# Antibody loops against a BrnT family toxin

The target is a bacterial BrnT family toxin: MQLAWDPKKAAYNLRKHGVSFKEAATVFGDPFTVTFGDPDHSTEENRYLTIGRSENQSMLIVVHADRGEEVRIISARRATPRERRFYEEKEQT

The starting antibody Fv, with its heavy chain (HC) and light chain (LC) each numbered sequentially: VH: EVQLLESGGGLVQPGGSLRLSCAASGFTFSSYAMSWVRQAPGKGLEWVSSISNSGSLTYYADSVKGRFTISRDNSKNTLYLQMNSLRAEDTAVYYCARLSFSGSSGSYPMDVWGQGTTVTVSS VL: QAVLTQPASLSASPGASASLTCTLRSGISVEYFSIYWYQQKPGSPPQYLLRYFSDSSKQQGSGVPSRFSGSKDASANAGILLISGLQSEDEADYYCMINILGRSVFGGGTKLTVL

Folding the sequences together gives this model.
């Protein structure tokens, strides 16, 4: 598996959402990520949305395309409070 | 004392089935994700499967997808591994392991391991 | 292509240091992943040693002596387990691990011999 991205998209994402693709990449090390397929946008490559925690503890939504062993980051943003609660369905302790 | 105890291993013919259990005690089982990790004789560790604390998310190694099913019963503090269509290469000691949340950084070590149960697939 | 590569064996003298490497496959940067380390003695299950992501994000396992420490060598794309002041009880198999896209991936393990 290889992580990659377009530097121009990374720069745009940082301006628009305040999230670097380097931070977004750390979401893929969260063992509890939830991934959804995006069949409406997956005509020639499979696109996915992954929700998970970054190393900086930000809950992020990461849009990525998977092609063979490559995972390409397309965009990333912070989860809304509603999305965060969906993911966190807090552990009962 | 936090403990995990596997059971259900044994000798089985190729194509057969086994169900492994892992009994948990000494901690709130429903708050922790769990994994199965196996080790073939004289070989290294191989991750097999993981399951989220609620049981709603499951993950499998490519080598076992479609043949193995991980599950849990939080009311019984028990983790399971249903193994179907067993092959000689599935011969191993099978460990269950607890994934623990650690510190402020979102770390999930396998911090508690059972003693393992042996599965032998042989004609 | 293995995701994590470890040398099969390593020998070091009592009192010396051992540096165990865990190299990630090309295309998977060590920068973005926590490296977990486990020790396994013959006839026993593995035991968690430590995790290293960065100097500000790391964790020692319960009861693990401070002579065990983690680091990364970015130029080698590798995680490092350093064991200083080697003792005879450190003779064991050592495994690295990462979590990636819902999978846990182990290295092949290094047998450490203390001569």
């Amino acid at each position: 598996m290889q992580l990659a991205w377009d530097p121009k998209k990374a720069a745009y994402n940082l301006r628009k959402h305040g999230v670097s693709f380097k931070e977004a990449a750390t979401v893929f090390g969260d063992p509890f990520t939830v991934t959804f397929g995006d069949p409406d946008h997956s005509t020639e490559e499979n696109r996915y949305l992954t929700i998970g925690r970054s190393e900086n503890q930000s809950m992020l939504i990461v849009v990525h395309a998977d092609r063979g062993e490559e995972v390409r980051i397309i965009s990333a943003r912070r989860a809304t409070p509603r999305e965060r609660r969906f993911y966190e369905e807090k552990e009962q302790t | 004392e936090v403990q995990l105890l596997e059971s259900g291993g044994g000798l089985v013919q190729p194509g057969g089935s086994l169900r492994l259990s892992c009994a948990a005690s000494g901690f709130t089982f429903s708050s922790y994700a769990m994994s199965w990790v196996r080790q073939a004789p004289g070989k290294g560790l191989e991750w097999v499967s993981s399951i989220s604390n609620s049981g709603s998310l499951t993950y499998y190694a490519d080598s076992v997808k479609g043949r193995f099913t991980i599950s849990r019963d939080n009311s019984k503090n028990t983790l399971y591994l249903q193994m179907n269509s067993l092959r000689a290469e599935d011969t191993a000691v099978y460990y269950c392991a607890r994934l623990s949340f650690s510190g402020s950084s979102g770390s999930y070590p396998m911090d508690v391991w059972g003693q393992g149960t042996t599965v032998t697939v042989s004609s | 292509q293995a995701v994590l590569t470890q040398p099969a064996s390593l020998s070091a003298s009592p009192g010396a240091s051992a540096s165990l490497t865990c190299t990630l496959r090309s295309g998977i940067s060590v920068e973005y992943f926590s490296i977990y380390w486990y020790q396994q003695k013959p006839g026993s299950p593995p035991q968690y040693l430590l995790r290293y992501f960065s100097d500000s994000s790391k964790q020692q396992g319960s009861g693990v002596p401070s002579r065990f420490s983690g680091s990364k060598d970015a130029s080698a794309n590798a995680g490092i387990l350093l064991i200083s002041g080697l003792q005879s009880e450190d003779e064991a198999d050592y495994y690295c691990m990462i979590n990636i896209l819902g999978r846990s991936v182990f290295g092949g393990g290094t047998k450490l011999t203390v001569l």

All structures and binding effects described here are computed, not measured in a laboratory.

## CDR-H3 and CDR-L1

HC S105 makes a backbone hydrogen bond to target Q57. How does swapping S to L at HC position 105 change affinity?

It probably lowers it. Leucine only grazes Q57, and losing the hydrogen bond may contribute. The parent sequence, meaning the best design so far, stays unchanged.

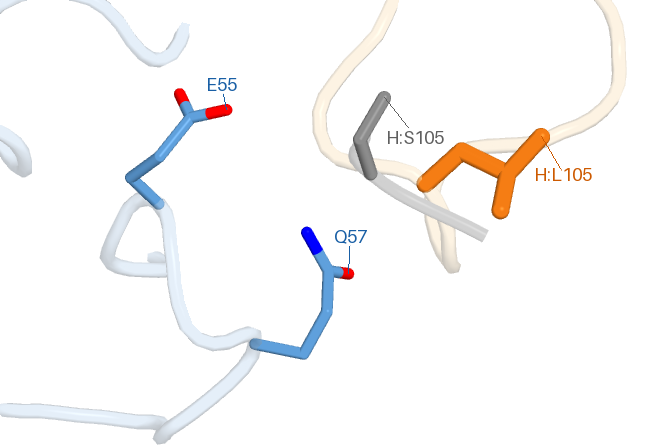
S to L at HC position 105 near target E55 and Q57, with the old side chain gray, the new one orange and target residues blue. Each close-up shows one of several predicted models, with close polar atoms joined by dashes; some don't hold up in repeat predictions, and the text doesn't count them.

HC Y108 rests against target P31 and F32. What does Y to W at HC position 108 do to recognition?

Predicted recognition looks essentially the same, so tyrosine stays. Tryptophan covers the same residues, and HC S50 gains contact with target F32. Either aromatic side chain seems to suit this nonpolar patch.

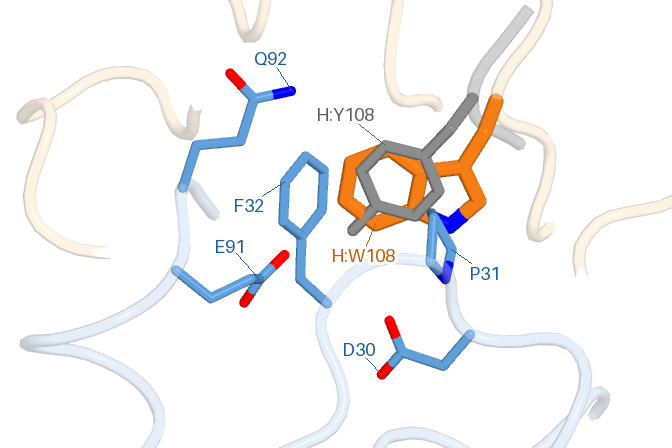
Y to W at HC position 108, with target P31 and F32.

LC Y32, in CDR-L1, lies against target W5, K22 and A25. How would you describe the impact of Y to M at LC position 32?

Strongly negative, most likely. The mutant cannot be placed reliably on the target, so its contacts are unknown. Flexible methionine may be a poor substitute for a flat ring.

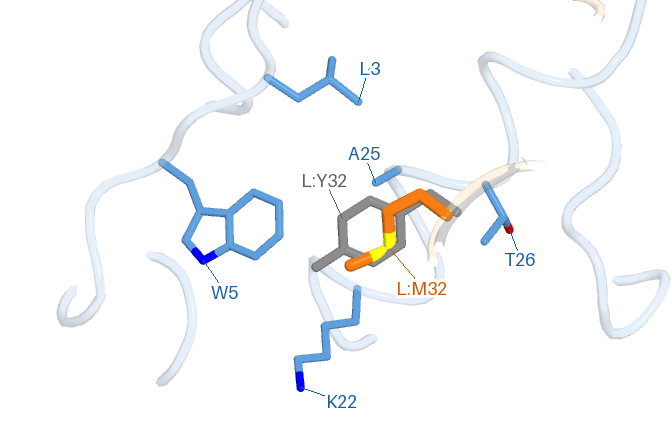
Y to M at LC position 32, with target W5, K22 and A25.

At that same patch, what is the expected effect of Y to F at LC position 32?

Essentially none is expected, and tyrosine stays. Phenylalanine keeps the contacts with target W5, K22 and A25 and also reaches T26, suggesting that the ring matters more than the hydroxyl.

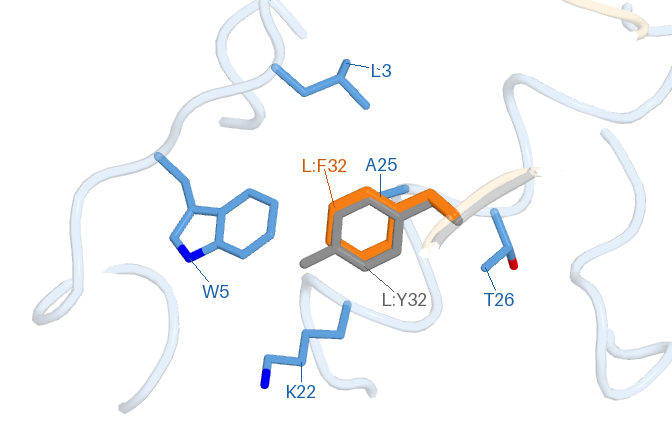
Y to F at LC position 32, with target W5, K22, A25 and T26.

## CDR-H2 and the LC loops

HC S56, in CDR-H2, has no lasting contact with the target. S to D at HC position 56: keep or toss?

Keep; predicted binding improves, and this mutant becomes the parent sequence. Aspartate lies against target K90, whose positive charge plausibly suits it. Its neighbours engage too: HC S52 meets target E91, while the backbones of HC N53 and S30 hydrogen-bond to target E91 and T93, respectively.

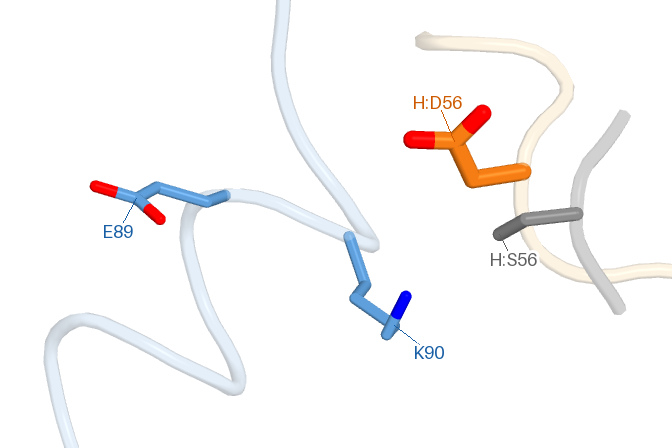
S to D at HC position 56, with target E89 and K90.

LC F53, in CDR-L2, sits against target T26 and E55. What is your call on F to R at LC position 53: keep, cut or indifferent?

Cut; modelled binding worsens sharply, and no trustworthy arrangement of the complex emerges. Arginine could in principle pair with E55, but apparently cannot replace the ring's packing.

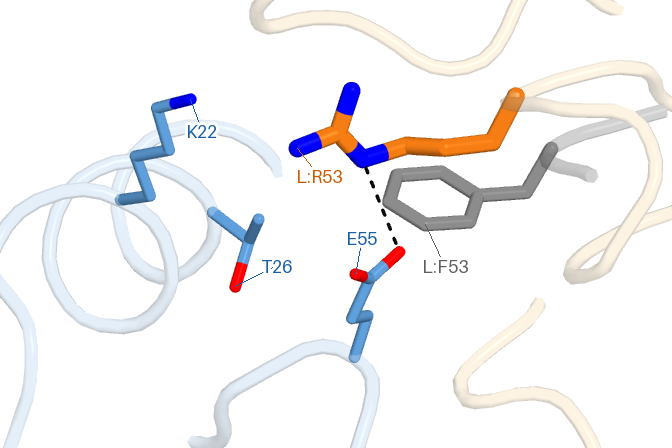
F to R at LC position 53, with target K22, T26 and E55.

LC S26, in CDR-L1, only brushes target M1 and Q2. How does S to G at LC position 26 change affinity?

It probably lowers it. Glycine forms a backbone hydrogen bond with target M1, and LC S34 bonds to target E55, but the backbone pairing of LC G27 with target L3 disappears. A more flexible loop may be trading away the more valuable bond.

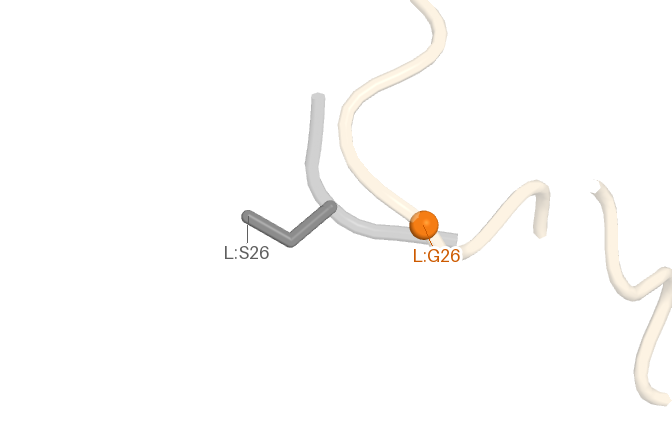
S to G at LC position 26, with the old binder overlaid on the new pose.

LC G27 pairs with the backbone of target L3, and LC E31 forms a salt bridge with target K22. How does recognition respond to G to Y at LC position 27 plus E to D at LC position 31?

Recognition is predicted to suffer. Tyrosine leans on target Q2 without the L3 bond, and the shorter aspartate loses K22. Either swap could be responsible.

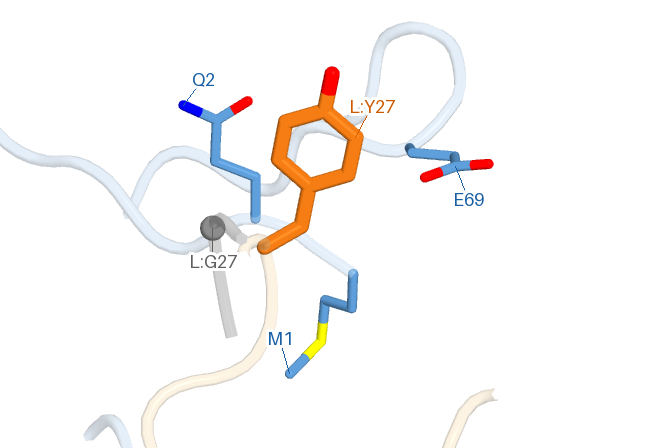
G to Y at LC position 27, with target M1, Q2 and E69.

## CDR-L1 and the HC loops

In the current parent sequence, HC S105 skims target E55 and Q57, as LC S26 does target M1 and Q2. What is the impact of S to K at both HC position 105 and LC position 26?

Negligible, most likely, and both serines stay. The lysines make the same glancing contacts, so their charges apparently find no firm partner.

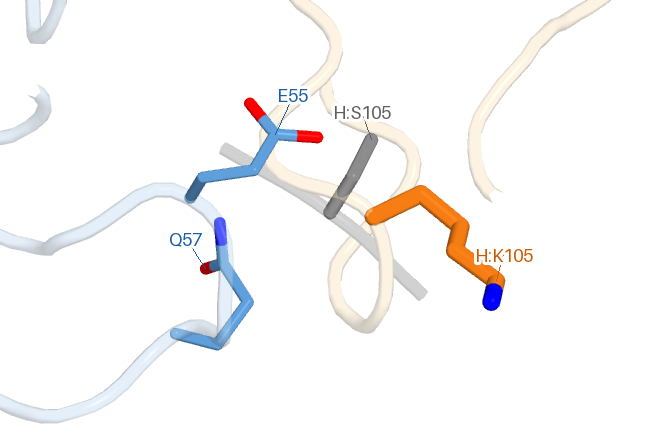
S to K at HC position 105, with target E55 and Q57.

HC N53, in CDR-H2, pairs backbones with target E91 and touches Q92, while LC Y32 covers target W5, K22 and A25. What should we expect from N to K at HC position 53 with Y to N at LC position 32?

The pair is expected to diminish binding. Lysine touches E91 without the backbone bond, asparagine retains only A25, and HC S30 loses its bond to target T93. Both sites give something up, so this mutant alone cannot assign blame.

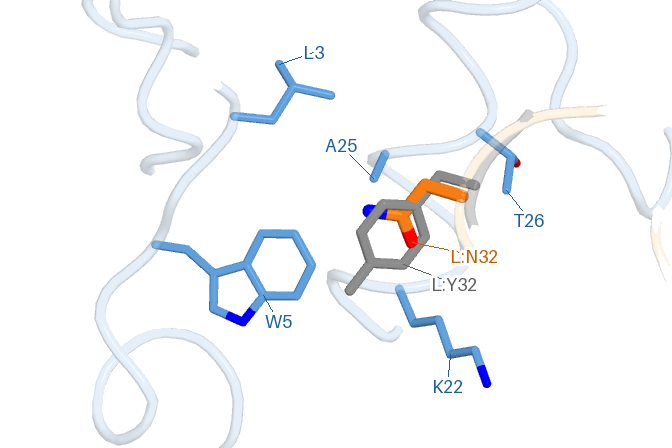
Y to N at LC position 32, with target W5, K22 and A25.

HC S54, in CDR-H2, hydrogen-bonds to the backbone of target K90 and E91 and touches T93; LC I100, in CDR-L3, meets target M1. S to T at HC position 54 with I to Y at LC position 100: keep or toss?

Toss; computed binding worsens. Tyrosine keeps M1 and adds a bond to its backbone, but threonine holds only K90. HC S52 and N53 lose their E91 interactions and HC S30 its T93 bond, although HC N53 gains one to target Q92. Threonine's extra methyl may disturb the loop, but neither swap is tested alone.

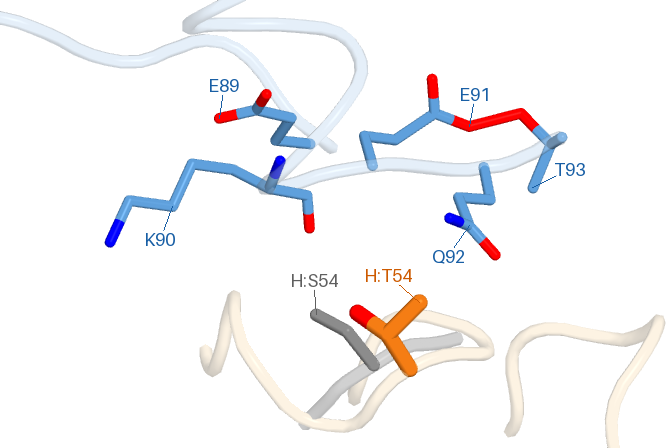
S to T at HC position 54, with target K90, E91, Q92 and T93.

LC Y32 still lies on target W5, K22 and A25. What is your call on Y to N at LC position 32 by itself: keep, cut or indifferent?

Cut; predicted binding falls steeply. Asparagine makes no stable contact, the binder shifts, and HC S30, S52 and N53 lose interactions with target T93 and E91. The ring may help position the whole Fv. The contacts do not explain why the earlier mutant that also carries HC K53 suffers less.

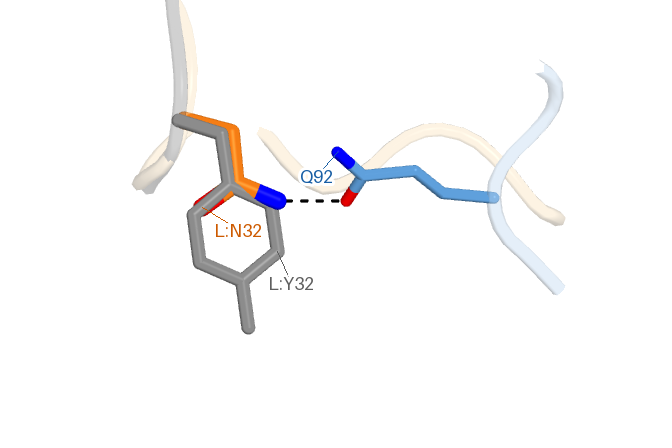
Y to N at LC position 32, with target Q92 and the old binder overlaid on the new pose.

Starting from the same tyrosine contacts, how does Y to V at LC position 32 change affinity?

It probably lowers it greatly. Valine reaches only target A25, and HC S30 loses its bond to target T93. Since methionine also fares badly while phenylalanine is tolerated, this site seems to need a ring rather than just any nonpolar group.

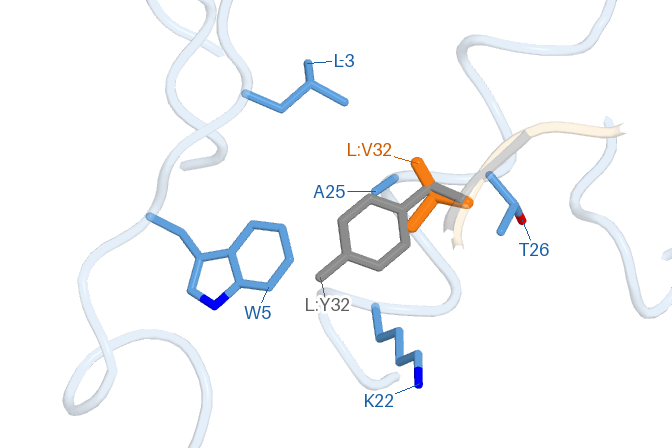
Y to V at LC position 32, with target W5, K22 and A25.

## CDR-H2 and the CDR3 loops

HC L57, in CDR-H2, nestles against target F32, V34 and K90. What does L to R at HC position 57 do to recognition?

Predicted recognition improves, and the swap joins the parent sequence. Arginine lies along target V34, K90 and E91 and hydrogen-bonds to the backbone of F32 and K90. Its long stem probably preserves the packing while its tip adds polar bonds. Elsewhere, HC N53 gains a bond to target E91 and LC N99 meets target G29, while HC S30 loses target T93 and HC S52 loses target F32 and K90.

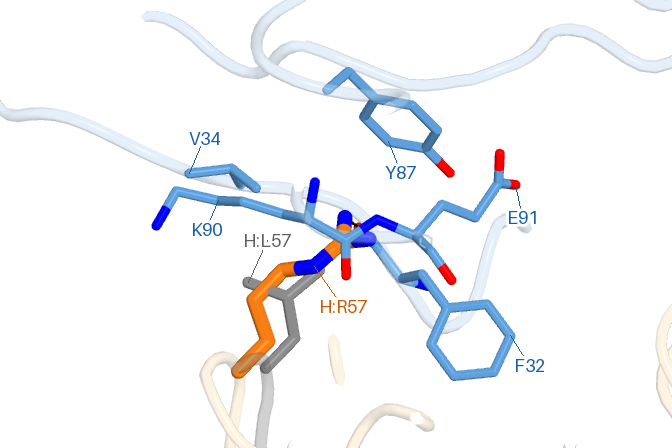
L to R at HC position 57, with target F32, V34, K90 and E91.

HC F101, in CDR-H3, touches target E91, and LC N99, in CDR-L3, touches target G29 and P31. How would you describe the impact of F to V at HC position 101 with N to Y at LC position 99?

Positive, most likely, and both swaps are carried forward. Tyrosine keeps G29 and P31, valine has no persistent contact, and HC N53 lets go of target Q92. A ring may fit glycine and proline better, but the contacts do not reveal which swap helps.

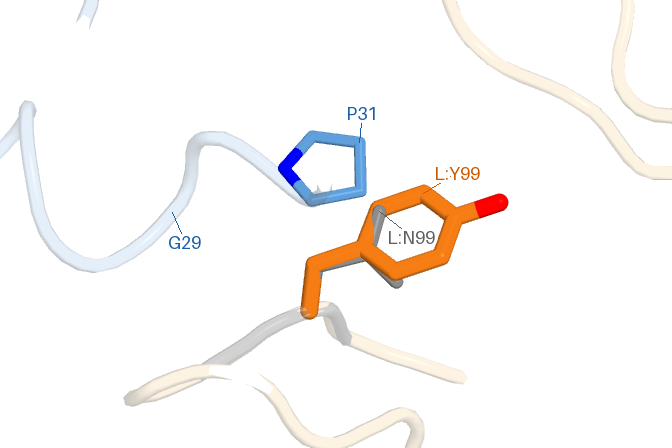
N to Y at LC position 99, with target G29 and P31.

HC G103, in CDR-H3, makes no regular contact, while LC Y99 covers target G29 and P31. What is the expected effect of G to A at HC position 103 with Y to N at LC position 99?

Binding is expected to weaken, so neither swap is kept. Alanine grazes target R53 and Q57, and asparagine still meets G29 and P31. This fits a benefit from tyrosine, though losing glycine's flexibility could also be the cause.

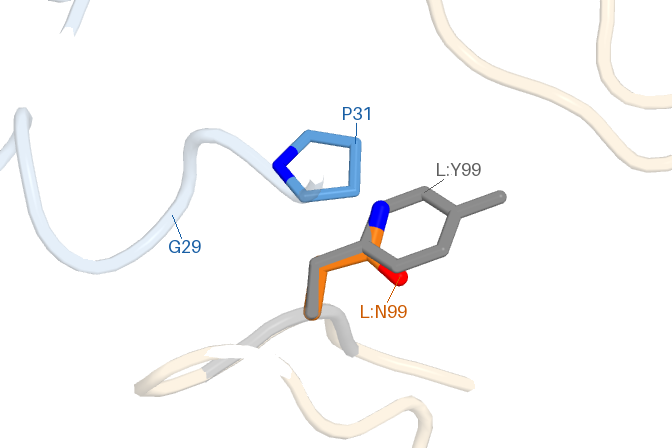
Y to N at LC position 99, with target G29 and P31.

## The whole interface

The best design carries HC D56, R57 and V101 with LC Y99, and is predicted to bind far better than the starting Fv.

Its sequence: VH: EVQLLESGGGLVQPGGSLRLSCAASGFTFSSYAMSWVRQAPGKGLEWVSSISNSGDRTYYADSVKGRFTISRDNSKNTLYLQMNSLRAEDTAVYYCARLSVSGSSGSYPMDVWGQGTTVTVSS VL: QAVLTQPASLSASPGASASLTCTLRSGISVEYFSIYWYQQKPGSPPQYLLRYFSDSSKQQGSGVPSRFSGSKDASANAGILLISGLQSEDEADYYCMIYILGRSVFGGGTKLTVL

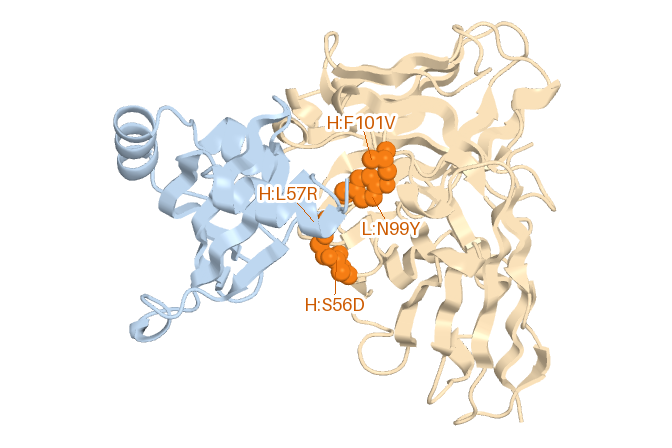
The final complex, with the target pale blue, the binder pale orange and side chains that differ from the start as orange spheres.

The predictions favor an aromatic ring, Y or F, at LC position 32 against target W5, K22 and A25, and phenylalanine over arginine at LC position 53. Target P31 and F32 take Y or W at HC position 108, with HC A33, Y59 and L99 also surrounding F32. Nonpolar LC I28, I100 and L101 gather around target M1.

Gains come from CDR-H2, with aspartate at HC position 56 beside target K90 and arginine at HC position 57 bonding to the target backbone. LC Y99 and HC V101 are favored as a pair.

The predictions disfavor non-aromatic residues at LC position 32 and leucine at HC position 105. They also argue against disturbing the backbone pairing of LC G27 with target L3, or the hydrogen bonds from HC N53 and S54 to target E91 and K90. Lysines at the glancing positions tested bring no predicted benefit.